The binder, an antibody Fv, covers a largely helical surface of a viral A-type inclusion protein from Sinomicrobium. Methionines and aromatic side chains lie among charged residues there, beside a tyrosine-bearing loop.

Target sequence: MRYLRLSTLWFTICIALTACNDKPSPETKEYNKLFDEVIAVHDEVMPEMGKLNTLAEALKKQNDTTRNYQGILDSLQLSHKAMMDWMKDFSEKFPYGEFDPKNSEPEELQAKIEILKEEKTEVYEMRDLMQESIAKAEKQLDLR

Starting design: VH: EVQLQQSGTVLARPGASVKMSCEASGYTFTRYWRHWVKQRPGQGLEWIGAIKFSNGATSYIQKFKGKAKLTAVTSTTSVYMELSSLTNEDSAVYYCTLSILGLLIDYWGQGTLVTVSA VL: EIVLTQSPVTLSVTPGDSVSLSCRASRDIQGFIHWFQQTSHESPRLLIKYAKILESGIPSRFSGSGSGTDFTLSINSVETEDFGMYFCQQDLELPPTFGGGTKLEIK

Folding the sequences together gives this model.
Amino acid sequence: MRYLRLSTLWFTICIALTACNDKPSPETKEYNKLFDEVIAVHDEVMPEMGKLNTLAEALKKQNDTTRNYQGILDSLQLSHKAMMDWMKDFSEKFPYGEFDPKNSEPEELQAKIEILKEEKTEVYEMRDLMQESIAKAEKQLDLR
Amino acid sequence: EVQLQQSGTVLARPGASVKMSCEASGYTFTRYWRHWVKQRPGQGLEWIGAIKFSNGATSYIQKFKGKAKLTAVTSTTSVYMELSSLTNEDSAVYYCTLSILGLLIDYWGQGTLVTVSA
Amino acid sequence: EIVLTQSPVTLSVTPGDSVSLSCRASRDIQGFIHWFQQTSHESPRLLIKYAKILESGIPSRFSGSGSGTDFTLSINSVETEDFGMYFCQQDLELPPTFGGGTKLEIK
């Protein structure tokens, strides 16, 4: 009963604006889904950046000289670099406010979709590296 | 183009409450956090808290829990901050900001000046 | 919370000089530091993100460097529009915190 019995004015406005109204193409839907997924993966693991530092400091305090210990520290450093590199790359390719998929040329939109597919692969690889390095460090610290 | 438009200057007495608004324009604003930052005259910047527009989730610095209340109206592009029990220490410019990646604050509104006078 | 200490508090220079502004964190912030400019009574403007990445539309005379706890904003050949306040900000962890600022003023 809310808006469906809206005035003839609203119905007329919707009909007049239907050609301009938000009816996202399949490509626009794909762009938005990829973009949202990439950001969600980043946001999932961003809070873990502080844990990389905490674990590295805890491992340093163990005063352990084994090669397994050094490998874990190296992987924590690699995880930090992977996040920083990904953020730099993504920020250069998708500056905020510079692209609107609804109001773009089809060829440009498709090109951005292909870039986002690559970014999706990279952000998941970065996440997996970070989660694996954290897991290894936690296991090393909790072995006893 | 992204714009963050904040509500106008507020003159208030101690003990009162004020509610200020921040309206965003942009296609994908609902996936981003909206932050609030305080700047007292001649002093630095202080983060108050943030709200995720899509689900209303909030985070506050401990100092502002119970002092500031962030809300979002899902039918519009607006978020609100209410400050309660105003004192002279609340006299400041309050910035609404927007972030894309993590907690990085990318865009700033023009600020809302709040003046609390006895 | 992570404390950011900026130095100097004030820096007086002539247009054309090159300058460096310091920000020191109370602990390792892993490059999660950003630099803002605030001129007059305007809103802060993002200059440098993640220690070293120049924001789109910012002149190349601005650059960032540093790691760990020590970070630097450099301005090569200061221009008249560059005078104002400069803040650093960390977002490695909640709450995000800001430095006290450096005022860049004309000599």
């Amino acid at each position: 009963m809310r808006y469906l019995r809206l005035s003839t004015l609203w119905f007329t406005i919707c009909i007049a604006l239907t050609a301009c109204n938000d009816k996202p193409s399949p490509e626009t839907k794909e762009y938005n889904k990829l973009f949202d997924e990439v950001i969600a993966v980043h946001d999932e693991v961003m809070p873990e950046m502080g844990k990389l530092n905490t674990l590295a400091e805890a491992l340093k305090k163990q005063n352990d000289t084994t090669r397994n210990y050094q490998g874990i520290l190296d992987s924590l450093q690699l995880s930090h670099k992977a996040m920083m590199d990904w953020m730099k790359d993504f920020s250069e390719k998708f500056p905020y406010g510079e692209f609107d998929p609804k109001n773009s040329e089809p060829e440009e939109l498709q090109a951005k979709i292909e870039i986002l597919k690559e970014e999706k692969t990279e952000v998941y690889e970065m996440r997996d590296l970070m989660q694996e390095s954290i897991a290894k460090a936690e296991k090393q610290l909790d072995l006893r | 183009e992204v714009q963050l438009q904040q509500s106008g200057t507020v003159l208030a007495r101690p003990g009162a409450s004020v509610k200020m608004s921040c309206e965003a324009s942009g296609y994908t604003f609902t996936r981003y956090w909206r932050h609030w930052v305080k700047q007292r005259p001649g002093q630095g910047l202080e983060w108050i808290g943030a709200i995720k527009f899509s689900n209303g989730a909030t985070s506050y610095i401990q100092k502002f829990k119970g002092k500031a209340k962030l809300t979002a109206v899902t039918s519009t592009t607006s978020v609100y901050m209410e400050l309660s029990s105003l004192t002279n220490e609340d006299s400041a410019v309050y910035y609404c900001t927007l972030s894309i990646l993590g907690l990085l604050i990318d865009y700033w509104g023009q600020g809302t000046l709040v003046t609390v006078s006895a | 919370e992570i404390v950011l200490t900026q130095s100097p508090v004030t820096l007086s220079v002539t247009p054309g000089d090159s300058v460096s502004l310091s920000c020191r964190a109370s602990r390792d912030i892993q490059g999660f530091i950003h630099w803002f400019q605030q001129t007059s009574h305007e809103s802060p403007r993002l200059l440098i993100k993640y220690a070293k990445i120049l924001e789109s539309g910012i002149p190349s005379r601005f650059s960032g460097s540093g790691s760990g706890t020590d970070f630097t904003l450099s301005i090569n050949s200061v221009e008249t529009e560059d005078f104002g306040m400069y803040f650093c900000q960390q977002d490695l962890e909640l709450p995000p915190t800001f430095g006290g600022g450096t005022k860049l003023e004309i000599k």

Every structure here is predicted, and every effect rests on a computed score for the interface, with nothing measured. Binder residues are marked HC (heavy chain) or LC (light chain), and unmarked ones are the target's. Numbering is sequential along each chain.

What comes of asparagine in place of HC Arg31, phenylalanine in place of HC Tyr32 and phenylalanine in place of LC Gln30? The arginine forms a salt bridge with Asp36, the tyrosine rests on Tyr96, and the glutamine hydrogen-bonds to Met49's backbone. The mutant is inferior to the start by the score. It has no reliable pose, though losing two polar links may contribute.

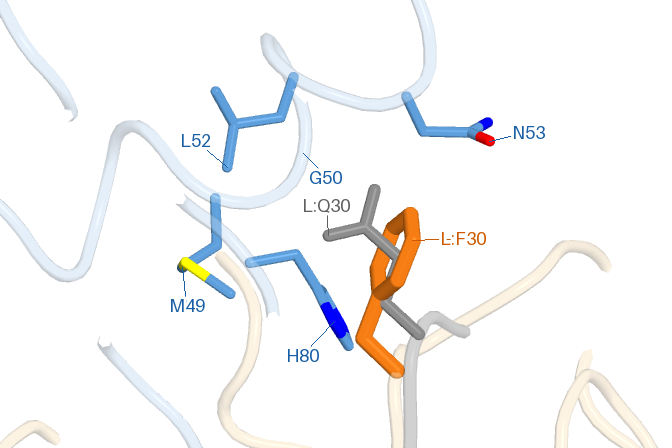
Phenylalanine in place of LC Gln30 near Met49, Asn53 and His80, with old side chains gray, new ones orange and target residues blue. Here and below, any dashes link polar atoms that lie close in one sampled model; the text goes by what most predictions agree on, which may be fewer bonds.

How about leucine in place of both LC Gln30 and LC Phe32, valine in place of LC Ile29 and glycine in place of HC Leu104? Only the first two touch the target steadily, the phenylalanine meeting Met46, Met49, Met84 and Met87. By the score this mutant is far superior, and it becomes the best design so far. LC Leu30 packs against Met49, Asn53 and His80, keeping a backbone hydrogen bond to His80, while LC Leu32 retains all the methionines but Met87. Leucines may fit this greasy patch well, but no swap is tested alone.

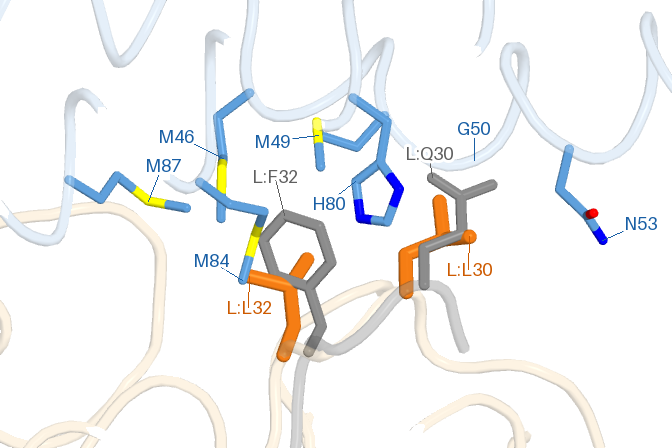
Leucines in place of LC Gln30 and LC Phe32 among Met46, Met49, His80 and Met84.

What follows from leucine in place of HC Gly102, aspartate in place of LC Tyr50, valine in place of LC Ile53 and glycine in place of LC Ser56? The old residues respectively graze His42, Asp43 and Met46, cover Met84 and Met87, touch Lys88, and hydrogen-bond to Glu98. The result is far inferior by the score, with no dependable pose. A charge facing methionines could be costly, as could bulk replacing glycine.

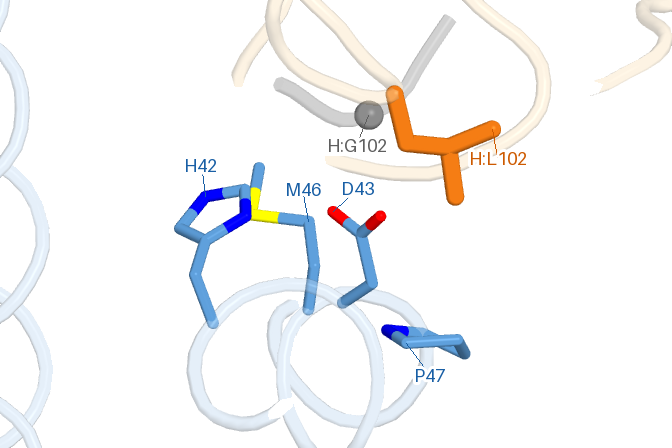
Leucine in place of HC Gly102 near His42, Asp43 and Met46.

Suppose there is tryptophan in place of HC Tyr32, methionine in place of both HC Leu98 and LC Asp28, and glycine in place of LC Ser56? HC Tyr32 brushes Phe35, HC Leu98 contacts Tyr96, LC Asp28 skims Asn53, and LC Ser56 bonds to Glu98. This mutant is also far inferior by the score. Its placement is uncertain, leaving the cause open.

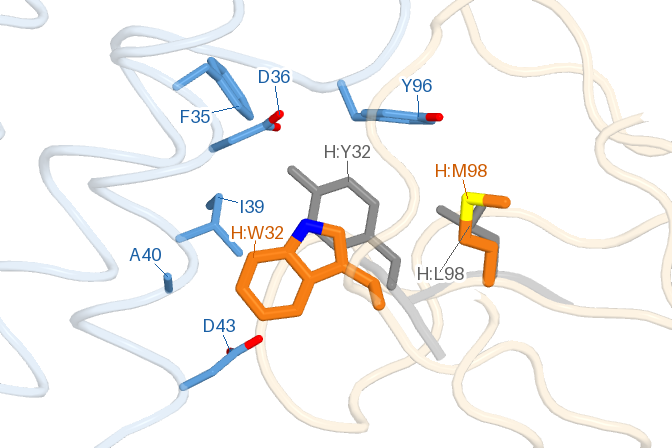
Tryptophan in place of HC Tyr32 and methionine in place of HC Leu98, laid onto the earlier pose near Phe35 and Tyr96.

What about phenylalanine in place of HC Leu101, isoleucine in place of LC Leu30 and tyrosine in place of LC Leu92? The first leucine sits against Ile39, His42 and Trp86, and both others touch Met49. By the score the trio is far inferior. No convincing pose emerges, perhaps because rings crowd spaces that leucines fill.

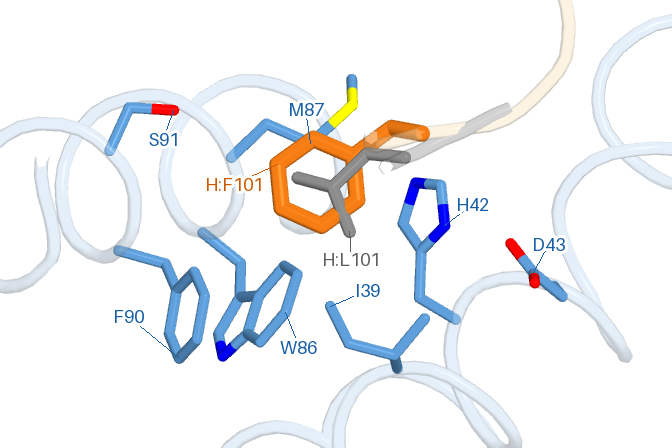
Phenylalanine in place of HC Leu101 near Ile39, His42 and Trp86.

And aspartate in place of HC Leu101, histidine in place of HC Tyr107, isoleucine in place of LC Asp28 and tyrosine in place of LC Asp91? The leucine packs as before, HC Tyr107 leans on Tyr96 and hydrogen-bonds to its backbone, and the aspartates graze Asn53 and Met46 respectively. The mutant proves far inferior by the score and lacks a trustworthy pose. Burying a charge beside Ile39 and Trp86 is one plausible cost.

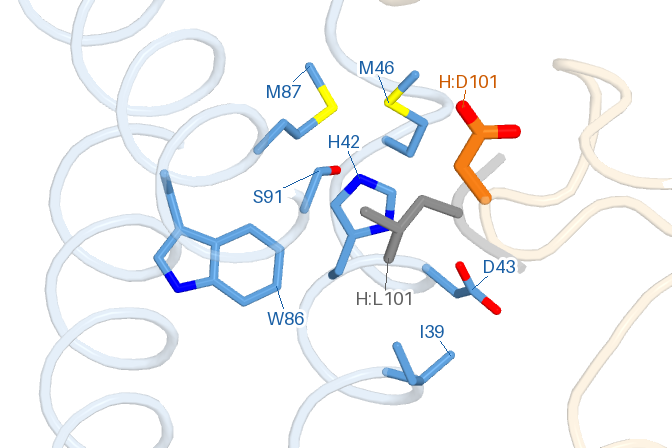
Aspartate in place of HC Leu101, laid onto the earlier pose near Ile39, His42 and Trp86.

What happens with serine in place of HC Arg31, asparagine in place of HC Ser54 and glycine in place of HC Asp106? The arginine now rests on Ala40, and the others have no lasting contact. Superior by the score, this becomes the best design so far. HC Ser31 nestles against Asp36 and Ile39, HC Asn54 grazes Asp36, and HC Gly106 grazes Tyr96. HC Tyr27 gains Asp100 and HC Tyr32 regains Tyr96, although HC Val2 leaves Tyr96 and the Glu98 bond disappears. Smaller side chains may let the loops settle closer.

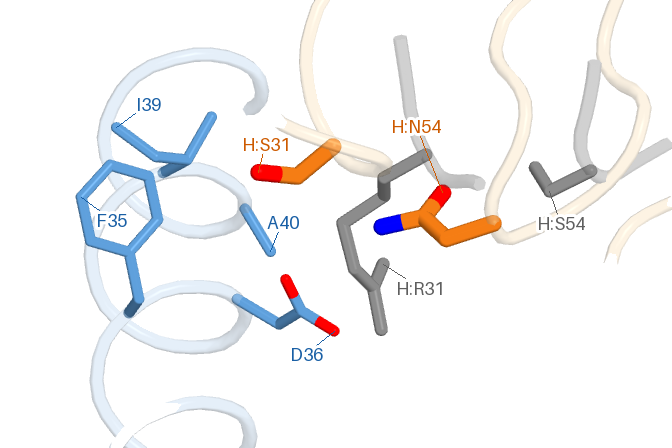
Serine in place of HC Arg31 and asparagine in place of HC Ser54 near Asp36 and Ile39.

Where do serine in place of HC Gly102, proline in place of LC Leu32 and arginine in place of LC Tyr50 lead? The glycine skims His42, the leucine meets Met46 and Met84, and the tyrosine meets Met87. The combination is far inferior by the score, and the binder sits differently. LC Arg50 pairs with Asp36, HC Ser102 bonds to the backbone of Phe94 and Pro95, and LC Pro32 has no steady partner. The new polar links apparently cannot replace the methionine packing.

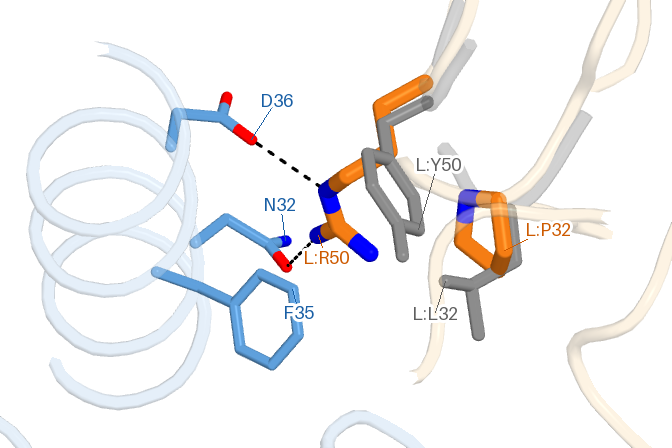
Arginine in place of LC Tyr50 and proline in place of LC Leu32, with the old binder laid onto the new pose near Asn32, Phe35 and Asp36.

What of valine in place of LC Ala51, glutamate in place of LC Ile53 and leucine in place of LC Pro96? Only the isoleucine has a steady partner, Lys88. This mutant is superior by the score and is carried forward as the best design so far. LC Glu53 keeps that contact and adds a salt bridge, the likeliest benefit, though its two companions could act indirectly. Elsewhere, HC Thr30 gains a hydrogen bond to Asp36 and HC Ile100 reaches Ile39, while HC Phe29 leaves Phe35 and Tyr96.

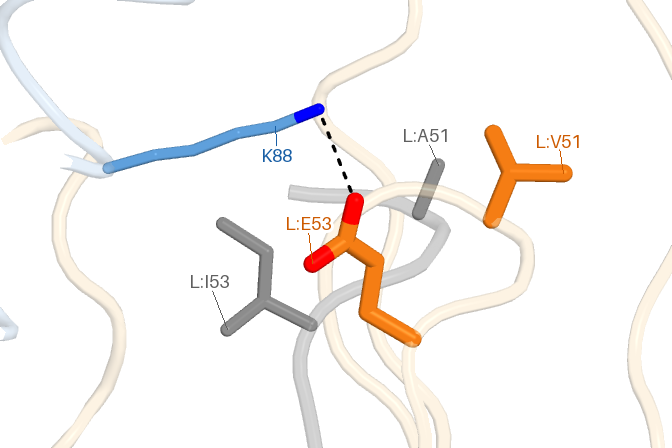
Glutamate in place of LC Ile53 and valine in place of LC Ala51, shown with Lys88.

How do serine in place of HC Gly26, valine in place of HC Thr30 and lysine in place of HC Leu103 fare? The glycine brushes Asp100, the threonine bonds to Asp36, and the leucine covers Met87 and Phe90. By the score the mutant is inferior. The pose shifts, HC Ser26 grazes Tyr96, and the other two lose steady contact. Valine lacks the bonding hydroxyl, and lysine probably suits the nonpolar patch poorly.

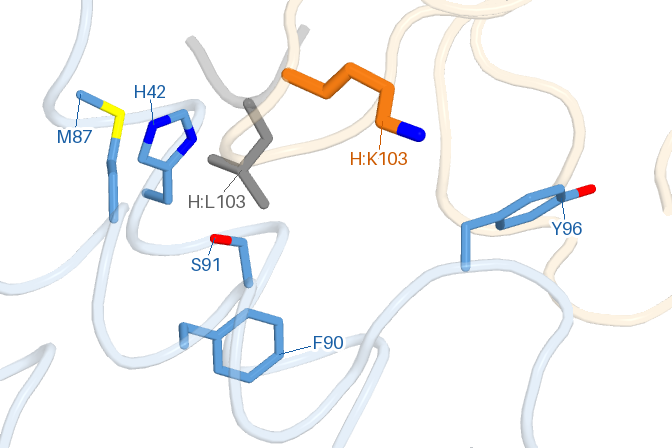
Lysine in place of HC Leu103 near Met87 and Phe90.

What if there is valine in place of HC Tyr27, tyrosine in place of HC Gly102 and glutamate in place of LC Leu30? The old residues respectively pack on Asp100 and Pro101, skim Met46 and Met87, and touch Met49 and His80. The outcome is far inferior by the score. HC Val27 meets Gly97 instead, and LC Glu30 keeps both partners and adds Asn53. HC Tyr102 contacts Met46, while HC Leu101 loses Met46 and its backbone bond to His42, suggesting displacement by the ring.

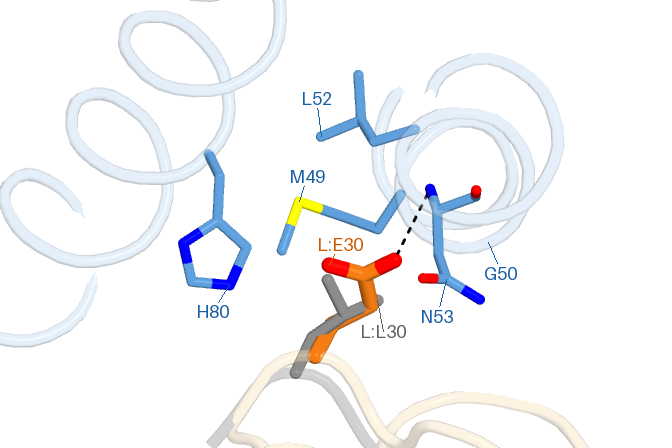
Glutamate in place of LC Leu30 near Met49, Asn53 and His80.

What results from serine in place of HC Tyr32, leucine in place of HC Gly104, aspartate in place of HC Gly106 and phenylalanine in place of LC Leu30? The tyrosine touches Phe35 and Tyr96, the first glycine's backbone bonds to Tyr96, the second grazes it, and the leucine meets Met49 and His80. This mutant is far inferior by the score and cannot be placed reliably. Disturbing three neighbors of Tyr96 may be responsible.

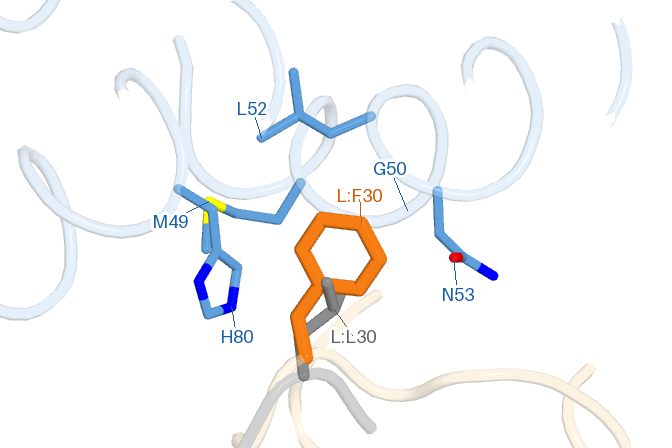
Phenylalanine in place of LC Leu30 near Met49 and His80.

How about asparagine in place of HC Tyr27, tyrosine in place of LC Leu30 and tryptophan in place of LC Leu32? These positions cover, in turn, Asp100 and Pro101, Met49 and His80, and Met84 and Met87. The swaps are together far inferior by the score, with no settled pose. Large rings may overfill the methionine patch, and asparagine offers Pro101 less surface.

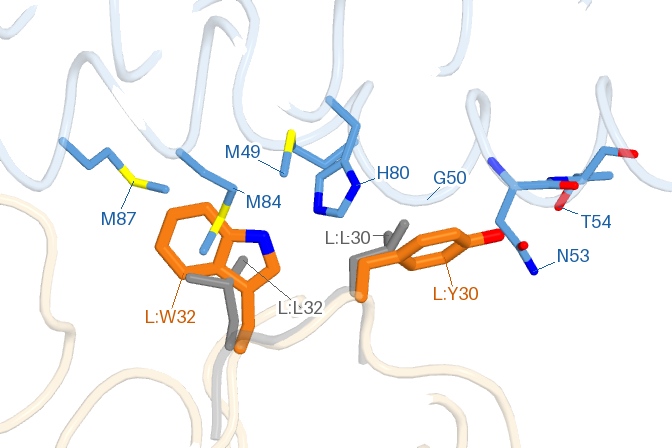
Tyrosine in place of LC Leu30 and tryptophan in place of LC Leu32, laid onto the earlier pose near Met49, His80 and Met84.

And proline in place of HC Thr30, valine in place of HC Lys52 and isoleucine in place of LC Leu30? The threonine bonds to Asp36, the lysine forms a salt bridge with Asp43, and the leucine touches Met49 and His80. By the score the mutant is far inferior. In a shifted pose, LC Ile30 keeps both partners while the two HC positions disengage, pointing to the lost aspartate links as a likely cost.

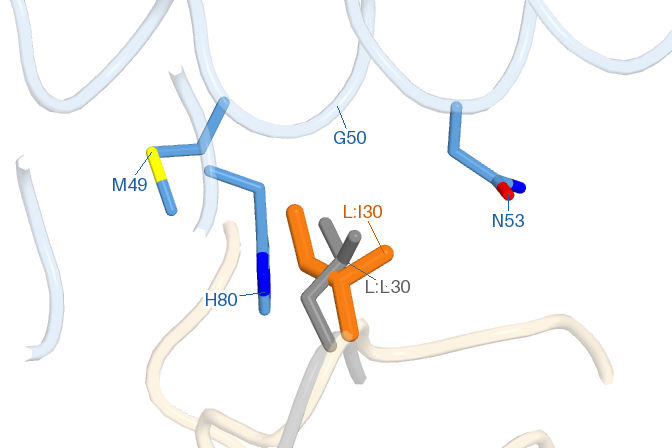
Isoleucine in place of LC Leu30 near Met49, Asn53 and His80.

The best design overall is the mutant that introduces LC Glu53. It carries ten swaps, has a confidently predicted interface and is far superior to the start by the score.

Final design: VH: EVQLQQSGTVLARPGASVKMSCEASGYTFTSYWRHWVKQRPGQGLEWIGAIKFNNGATSYIQKFKGKAKLTAVTSTTSVYMELSSLTNEDSAVYYCTLSILGLGIGYWGQGTLVTVSA VL: EIVLTQSPVTLSVTPGDSVSLSCRASRDVLGLIHWFQQTSHESPRLLIKYVKELESGIPSRFSGSGSGTDFTLSINSVETEDFGMYFCQQDLELPLTFGGGTKLEIK

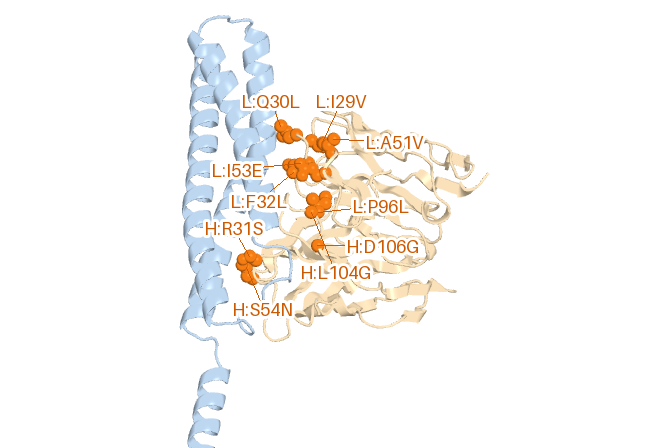
The final complex, with the target pale blue, the binder pale orange and side chains that differ from the start as orange spheres.

What, then, does this target want? Although grouped swaps leave individual credit uncertain, the predictions favor moderate-sized nonpolar side chains along the methionine patch: leucines at LC 30, 32 and 92 and HC 101 and 103, with LC Tyr50 alongside. At the target's loop they favor HC Tyr27 against Pro101, and HC Tyr32, HC Ile100 and HC Tyr107 around Tyr96, with room left by glycines at HC 104 and 106. Charged target residues get matching partners: HC Thr30 and HC Ser31 for Asp36, HC Lys52 for Asp43, and LC Glu53 for Lys88. The predictions disfavor mutants that bring extra rings or charges into the nonpolar patch, enlarge HC Gly102, or remove the threonine and lysine that hold the aspartates.